# Side chains at the interface of a minibinder and a MarR family regulator

Target, a MarR family transcriptional regulator from Actinomycetes: MIRGPDIERPSFMEEEVDREQSGSDLEAVTSAVLTASRVLVSISARSLAAAEDRLTLPQFRMLLVLGRAETKLVTLAERLAVNSSTAMRMADRLAAAGFLQREVNPHNRRETLLRLTDSGRQIVDEVSARRKAEIGAIISRMSPAKRRALIAAMKEFNEAAGEPPAHVPFPLGWPDTQAP

Starting design, a 71-residue minibinder: MSLEELIEEAIALAKEVGFKDKKDLEEFIEHVKEEHGISLEEAAKQVIKDYKVLLEDFAPYSEAVKEAAKQ

Backbone model:
Amino acid sequence: MIRGPDIERPSFMEEEVDREQSGSDLEAVTSAVLTASRVLVSISARSLAAAEDRLTLPQFRMLLVLGRAETKLVTLAERLAVNSSTAMRMADRLAAAGFLQREVNPHNRRETLLRLTDSGRQIVDEVSARRKAEIGAIISRMSPAKRRALIAAMKEFNEAAGEPPAHVPFPLGWPDTQAP
Amino acid sequence: MSLEELIEEAIALAKEVGFKDKKDLEEFIEHVKEEHGISLEEAAKQVIKDYKVLLEDFAPYSEAVKEAAKQ
């Protein structure tokens, strides 16, 4: 007696083989990505260490989150997931150090606007440039064909992970407010 | 947890965030208390929470950054 579609048994055997082969590739790729991630973490750590005498890591993150545009204090606090009082205190410290500017919003005097100074942009650019240079040196040792394959693979990986396009300023891979 | 223990924890976290002055931290906690109309204990807890949030994103990197900076 045949139960339902006859394809179940042959389809099951083919799926089992495909699943095991797919599972082996998945494990191998996952392991390769984990190894590469240790390299990227090391590069990020060295780049941040070059700036550590001037800024703490949380302070540096604030500069990254601000980016190149004026940002409302309320928006900054939301992006950092802290109270506005805490965000303001950090902004005041960074402003006193010359890394950002605070201005009253001319259209709403109860609102504070924040933006990077030239010095703040310079520190962010320094860290980004060091990271790019180290990554570039590694990639320069790869064949052109493998570089192109890497671009395609990383684009798909980033889309699957929900990562914003590369023009968004997350050079250190800080977690965003994305929920699973 | 006593208020004294909360203040001690807040001081330790504040140093990691970039605030080295204990008096400045205590003034900030008082400001949070007054602005939110809450107890000093609750203000300290809010400050601790915020500082932990700011620091948690760096936990994997923090030791590596410290090691790299020793050079």

The site on the target is mostly helical. It has a nonpolar patch formed by L57, P58, L80, V82 and M90, a polar stretch with N83, S85 and T86, and positive charges at R61, R89 and R93. The binder's first two helices and the loop between them meet target T56 and the region from S85 to R93. Its third helix crosses the nonpolar patch and continues toward target V41, A45 and A49.

All structures and binding effects described here are computed, and none is measured in a laboratory. Each step makes replacements in the binder and is compared with the best design so far.

## The face opposite target N83 to R93

Step 1. What does F28->L do in the binder's second helix?

Prediction: Predicted affinity is essentially unchanged. Binder F28 rests against target S85 and R89, and leucine keeps those contacts while also reaching T86. Elsewhere, binder E27 gains a salt bridge to target R89, and binder V53 loses touch with target V82. An aromatic ring seems unnecessary here, but leucine brings no clear advantage, so F28 stays.

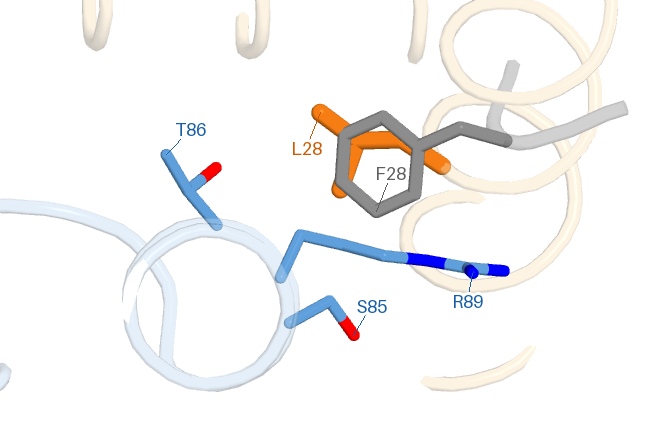
F28->L beside target S85, T86 and R89, with the old side chain in gray, the new one in orange and target residues in blue. Each close-up shows one of several predicted models, with close polar atoms joined by dashes; a bond that most other predictions lack is treated as absent in the text.

Step 2. How does D50->L, in the third helix, affect binding?

Prediction: It is predicted to impair binding severely. Binder D50 lies against target V82 and T86 and hydrogen-bonds to T86 and to both the side chain and backbone of N83. Leucine is similar in shape, but its side chain cannot form these bonds, which probably explains the loss. The variant has no reliably modelled bound position, and D50 is kept.

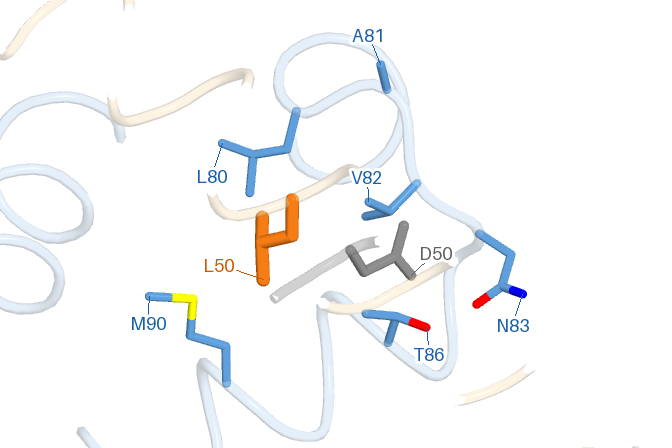
D50->L with target V82, N83, T86 and nearby residues.

Step 3. What happens with G18->Q/D50->F?

Prediction: Predicted affinity is much lower, and the binder cannot be placed with confidence. Binder G18, in the loop after the first helix, only grazes target T56, Q59 and R93. Phenylalanine at 50 removes the same hydrogen-bonding group as leucine does, which is a likely cause, though losing the flexible glycine may contribute. Neither replacement is kept.

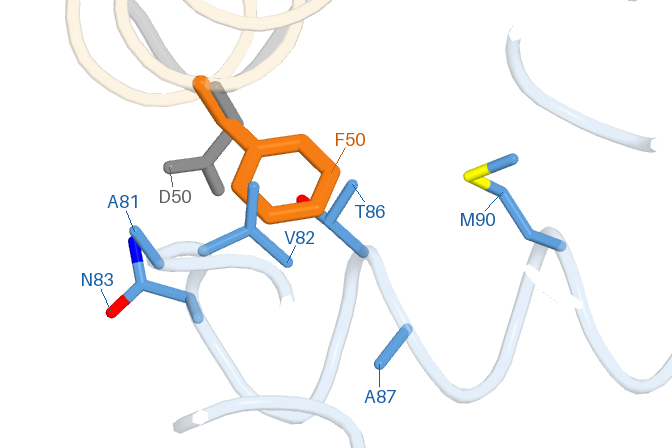
D50->F, with the variant laid onto the earlier design's pose, near target V82, N83, T86 and M90.

Step 4. What is the effect of F19->Y in that same loop?

Prediction: It is expected to make little difference. Binder F19 contacts target R89, M90 and R93. Tyrosine stays against the arginines and hydrogen-bonds to the backbone of M90, but it and binder V17 now lack nonpolar contact with that methionine. The gain and losses may cancel, and the starting design remains the best design so far.

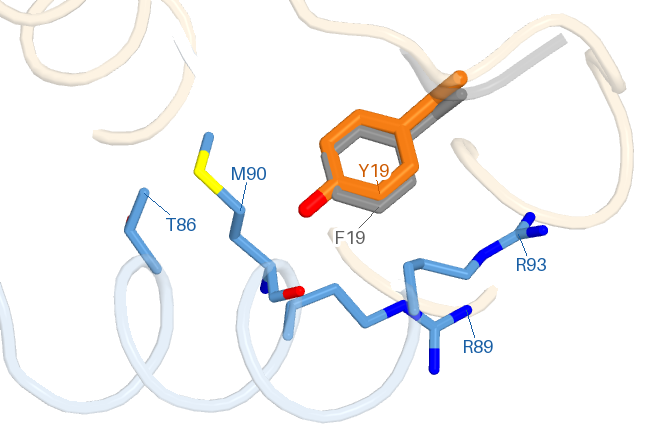
F19->Y among target T86, R89, M90 and R93.

## Around target P58 and M90

Step 5. How does the design fare with G18->A/L54->Y?

Prediction: The pair is expected to hurt badly. Binder L54, in the third helix, nestles among target L80, V82 and M90. Tyrosine may be too bulky and polar for this spot, although alanine could also strain the loop at 18. No dependable bound structure emerges to tell these effects apart, and both replacements are dropped.

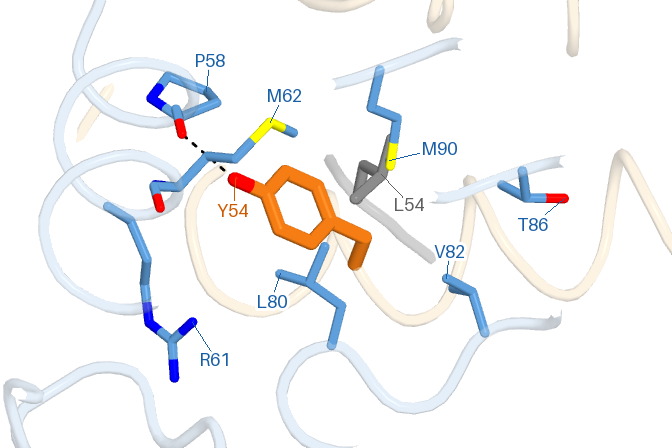
L54->Y with target P58, L80, V82, M90 and their neighbours.

Step 6. What follows from V17->Y in the first helix?

Prediction: Predicted affinity is lower. Binder V17 touches target M90 and makes a backbone hydrogen bond to target T56. Tyrosine could in principle keep that bond, so crowding by its large ring is the likelier problem. The variant's placement is too uncertain to confirm this, and V17 stays.

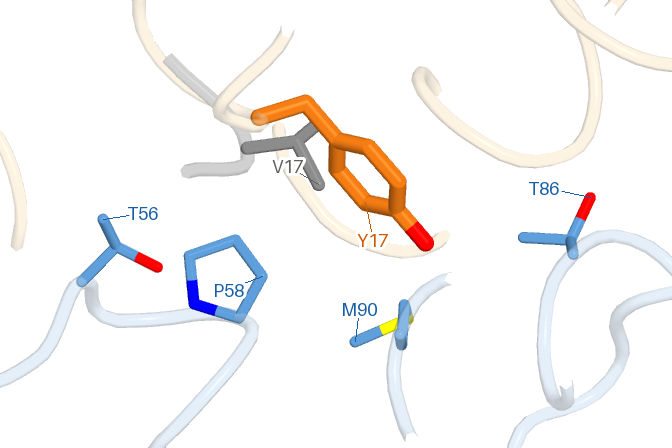
V17->Y near target T56, P58, T86 and M90.

## The third helix, from target R61 toward A49

Step 7. What does V17->A/D57->Q do?

Prediction: Together they are predicted to impair binding. Alanine at binder position 17 offers less surface to target M90, and glutamine removes the charge with which binder D57 forms a salt bridge to target R61. Either could matter, and the modelled complex is too uncertain to assign the loss. Neither is carried forward from this step.

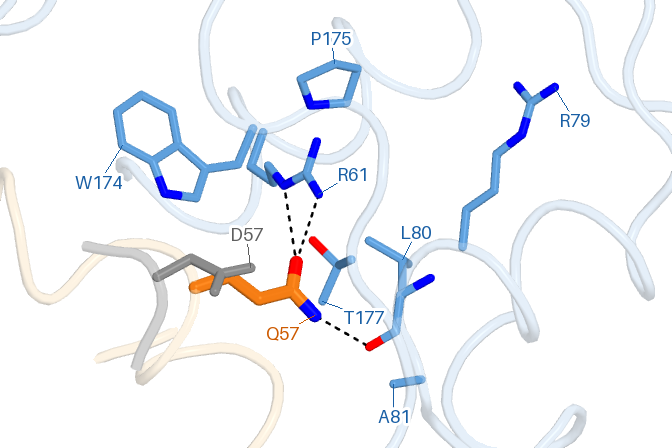
D57->Q with target R61, L80, W174 and surrounding residues.

Step 8. How does binding respond to D57->K/Y61->R?

Prediction: Predicted affinity is far lower. Binder D57 pairs with target R61, while binder Y61 leans on target V41. Lysine would bring a positive charge up to the target's arginine, and the second replacement would offer a charged group to a nonpolar valine. Both are plausible penalties, but no trustworthy bound arrangement is available to check them. The starting design stands.

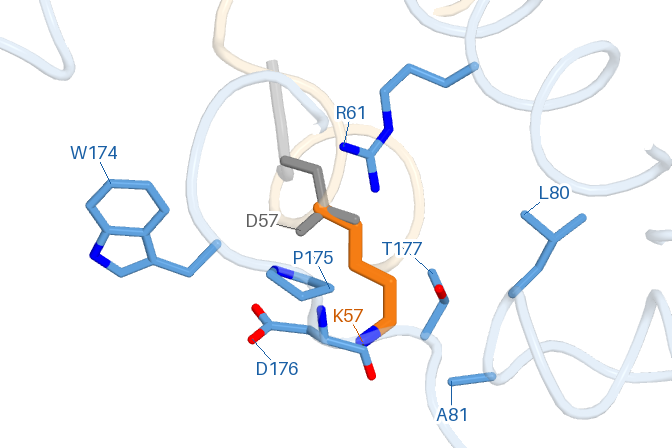
D57->K near target R61, L80, A81 and W174.

Step 9. What about A69->K, near the end of the third helix?

Prediction: This replacement is expected to help. Binder A69 scarcely reaches target A49 and E52. The longer lysine lies along A49 and forms a salt bridge with E52, so its hydrocarbon stem and charged tip each appear to find a suitable partner. Binder K20 also gains contact with target R93. K69 is carried forward in the new best design so far.

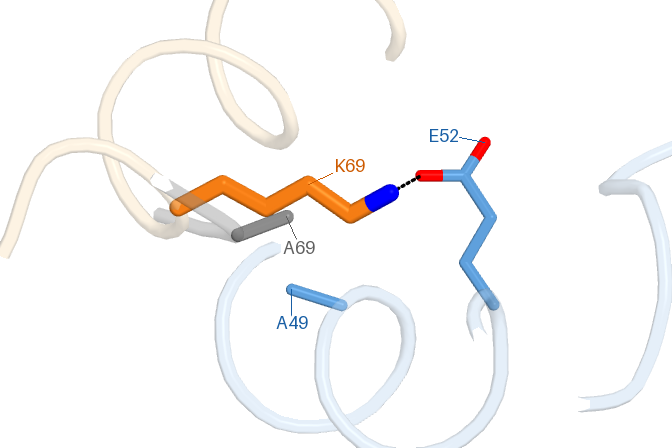
A69->K beside target A49 and E52.

Step 10. With K69 in place, what is the effect of A12->E/D57->Q?

Prediction: Predicted affinity is higher. Binder position 12, in the first helix, has no persistent target contact as either residue. Binder Q57 stays against target R61, trades the salt bridge for a hydrogen bond, and also bonds to the backbone of target L80. Elsewhere, binder V17 gains contact with target P58, and binder Q46 with target N83.

Glutamine is longer than aspartate and can donate hydrogen bonds, which may suit this spot, but an indirect effect of E12 cannot be excluded. The result also hints that V17->A is the liability in step 7, though the rest of the sequence differs. Both E12 and Q57 are carried forward.

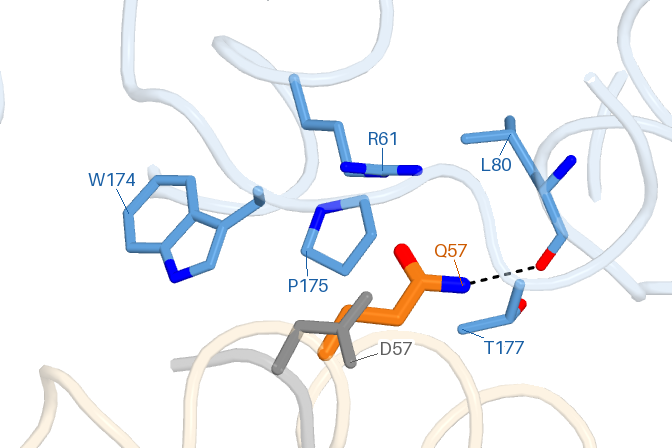
D57->Q with target R61, L80, W174, P175 and T177.

## The loop and second helix, with their neighbours

Step 11. What happens with F19->D/Q57->D?

Prediction: Binding is predicted to be strongly impaired. In the best design so far, binder F19 only brushes target R93, whereas D19 forms salt bridges with R89 and R93. Binder D57 regains its salt bridge to target R61 but lacks the bond to the L80 backbone, and binder F28 loses contact with target T86. The new charge pairs apparently fail to make up for what phenylalanine and glutamine provide, so F19 and Q57 remain.

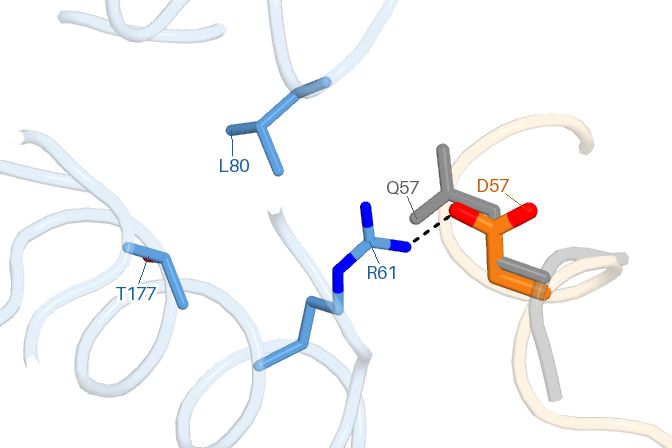
Q57->D beside target R61, L80 and T177.

Step 12. How does V17->L/F19->D compare with the best design so far?

Prediction: Its predicted affinity is lower. Binder L17 keeps valine's contacts with target T56, P58 and M90, while binder D19 pairs with target R89 and touches R93. Binder L25 gains contact with target R89, but binder F28 and L55 part from target T86 and P58, respectively. Both variants containing D19 lose ground, so the ring at 19 may support the binder's own structure, although aspartate is never tested alone. Neither replacement is kept.

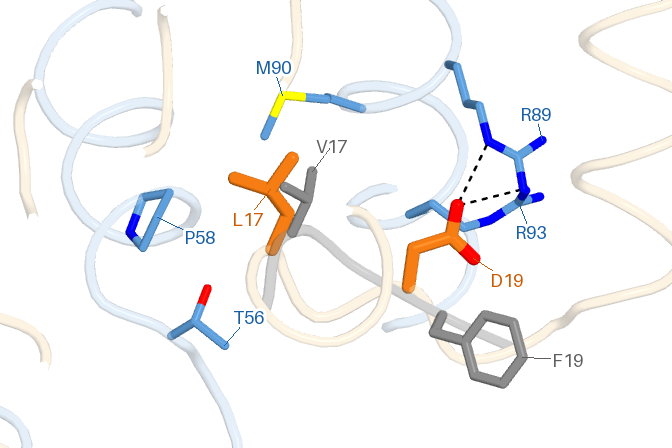
V17->L/F19->D with target T56, P58, R89, M90 and R93.

Step 13. What does E35->W do in the second helix?

Prediction: It is expected to hurt. Binder E35 hydrogen-bonds to target S85. Tryptophan gives up that bond and spreads over target S84, S85 and M88, while binder H36 gains contact with target N83. This serine-rich surface seems to prefer a polar partner to broader coverage by a ring, and E35 stays.

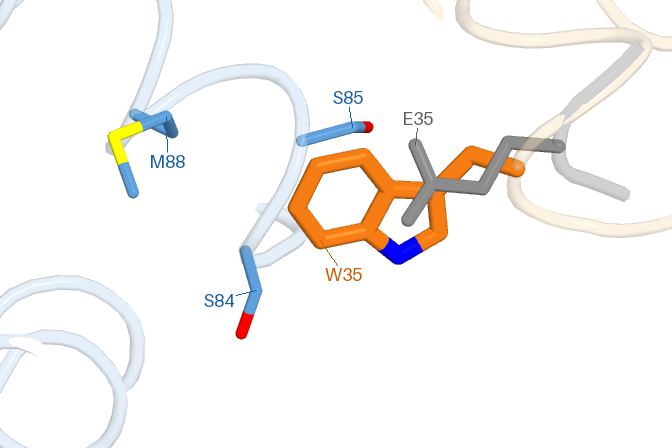
E35->W against target S84, S85 and M88.

## Target R89 and R93 and the nonpolar patch

Step 14. What is the result of K20->Y/L54->I?

Prediction: Predicted affinity falls sharply. Binder loop position 20 has only a glancing contact with target R93 before and after. Binder I54 still meets target P58, V82 and M90 but misses L80. Along the same helix, binder Q46, V53 and L55 lose contact with target N83, V82 and P58, respectively, although binder F19 gains target M90 and R93. Isoleucine branches closer to the backbone than leucine and may unseat the helix, but Y20 could share the blame. Both are discarded.

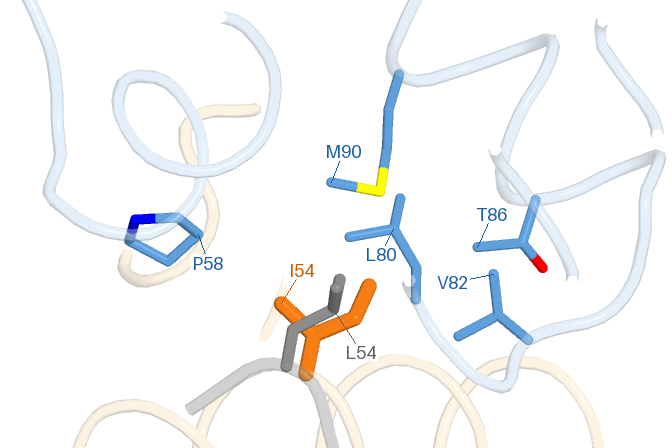
L54->I among target P58, L80, V82, T86 and M90.

Step 15. How does F19->T/D24->W affect the design?

Prediction: The pair is predicted to impair binding. Binder T19, like F19, hardly meets target R93. Binder D24, in the second helix, forms salt bridges with target R89 and R93. Tryptophan lies against both and makes a backbone hydrogen bond to R89, but cannot balance their charge. Binder Q46 also loses target N83. The missing salt bridges are a plausible cause, as is the missing ring at 19, and neither replacement is kept.

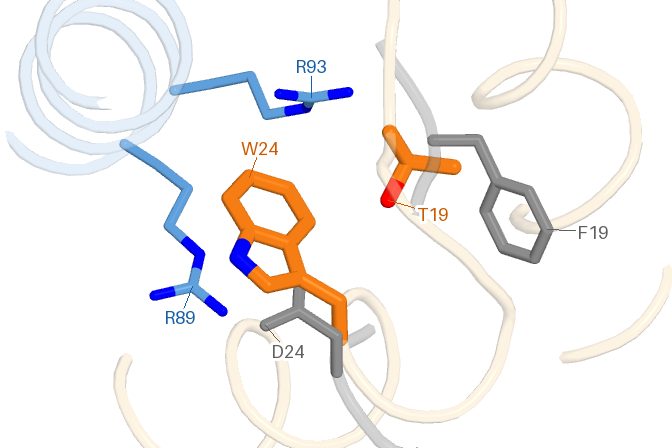
F19->T/D24->W beside target R89 and R93.

Step 16. What follows from D24->P/L54->I?

Prediction: Predicted affinity is much lower. Binder P24 loses the salt bridges, only skims target R89, and may distort its helix. Binder I54 again misses target L80. Binder V17 and L55 lose target P58 and binder V53 loses target V82, while binder F19 gains target R89, M90 and R93. The resemblance to step 14 casts suspicion on isoleucine without isolating it, and the best design so far is unchanged.

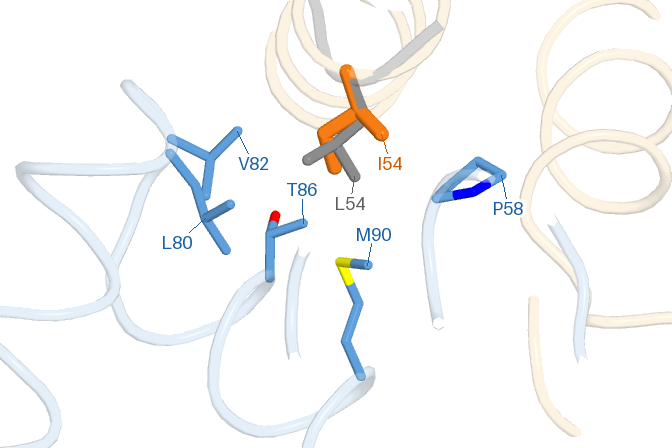
L54->I with target P58, L80, V82, T86 and M90.

## The whole interface

The best design overall comes from step 10 and carries A12->E/D57->Q/A69->K. Its predicted affinity is much higher than that of the starting design, and its interface is modelled with confidence.

Final design: MSLEELIEEAIELAKEVGFKDKKDLEEFIEHVKEEHGISLEEAAKQVIKDYKVLLEQFAPYSEAVKEAKKQ

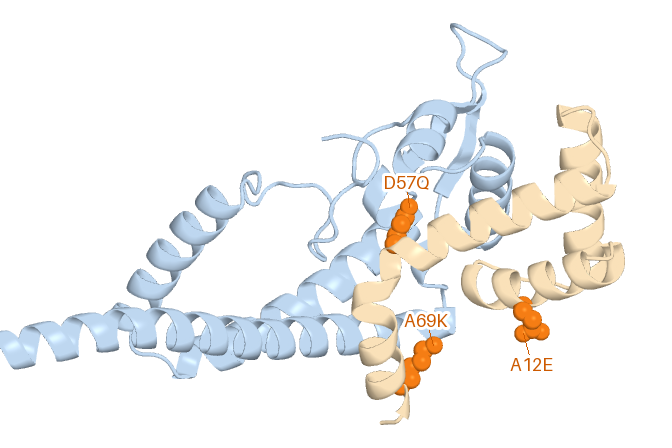
The whole final complex, with the target in pale blue, the binder in pale orange and the side chains of A12->E/D57->Q/A69->K as orange spheres.

On the target's nonpolar patch, the predictions favor hydrophobic side chains that fit closely: binder L54 against target P58, L80, V82 and M90, and a compact V17 against P58 and M90. Binder V53, L55, F58, Y61 and V65 extend this surface, though none is tested alone. At binder position 28, phenylalanine and leucine do about equally well, as do phenylalanine and tyrosine at 19.

Around the patch, they favor matched polar partners: binder D50 for target N83 and T86, E35 for target S85, D24 for target R89 and R93, and K69 for target E52. Binder Q57, favored in combination with E12, links target R61 and the backbone of L80.

The predictions argue against nonpolar residues at binder position 50, tyrosine at 17 and tryptophan at 35. Less directly, from paired replacements, they also argue against changing L54 or D24, removing the ring at 19, or placing a positive charge opposite target R61. An added contact or salt bridge is not enough on its own, and seems most likely to improve predicted binding when the existing fit is preserved.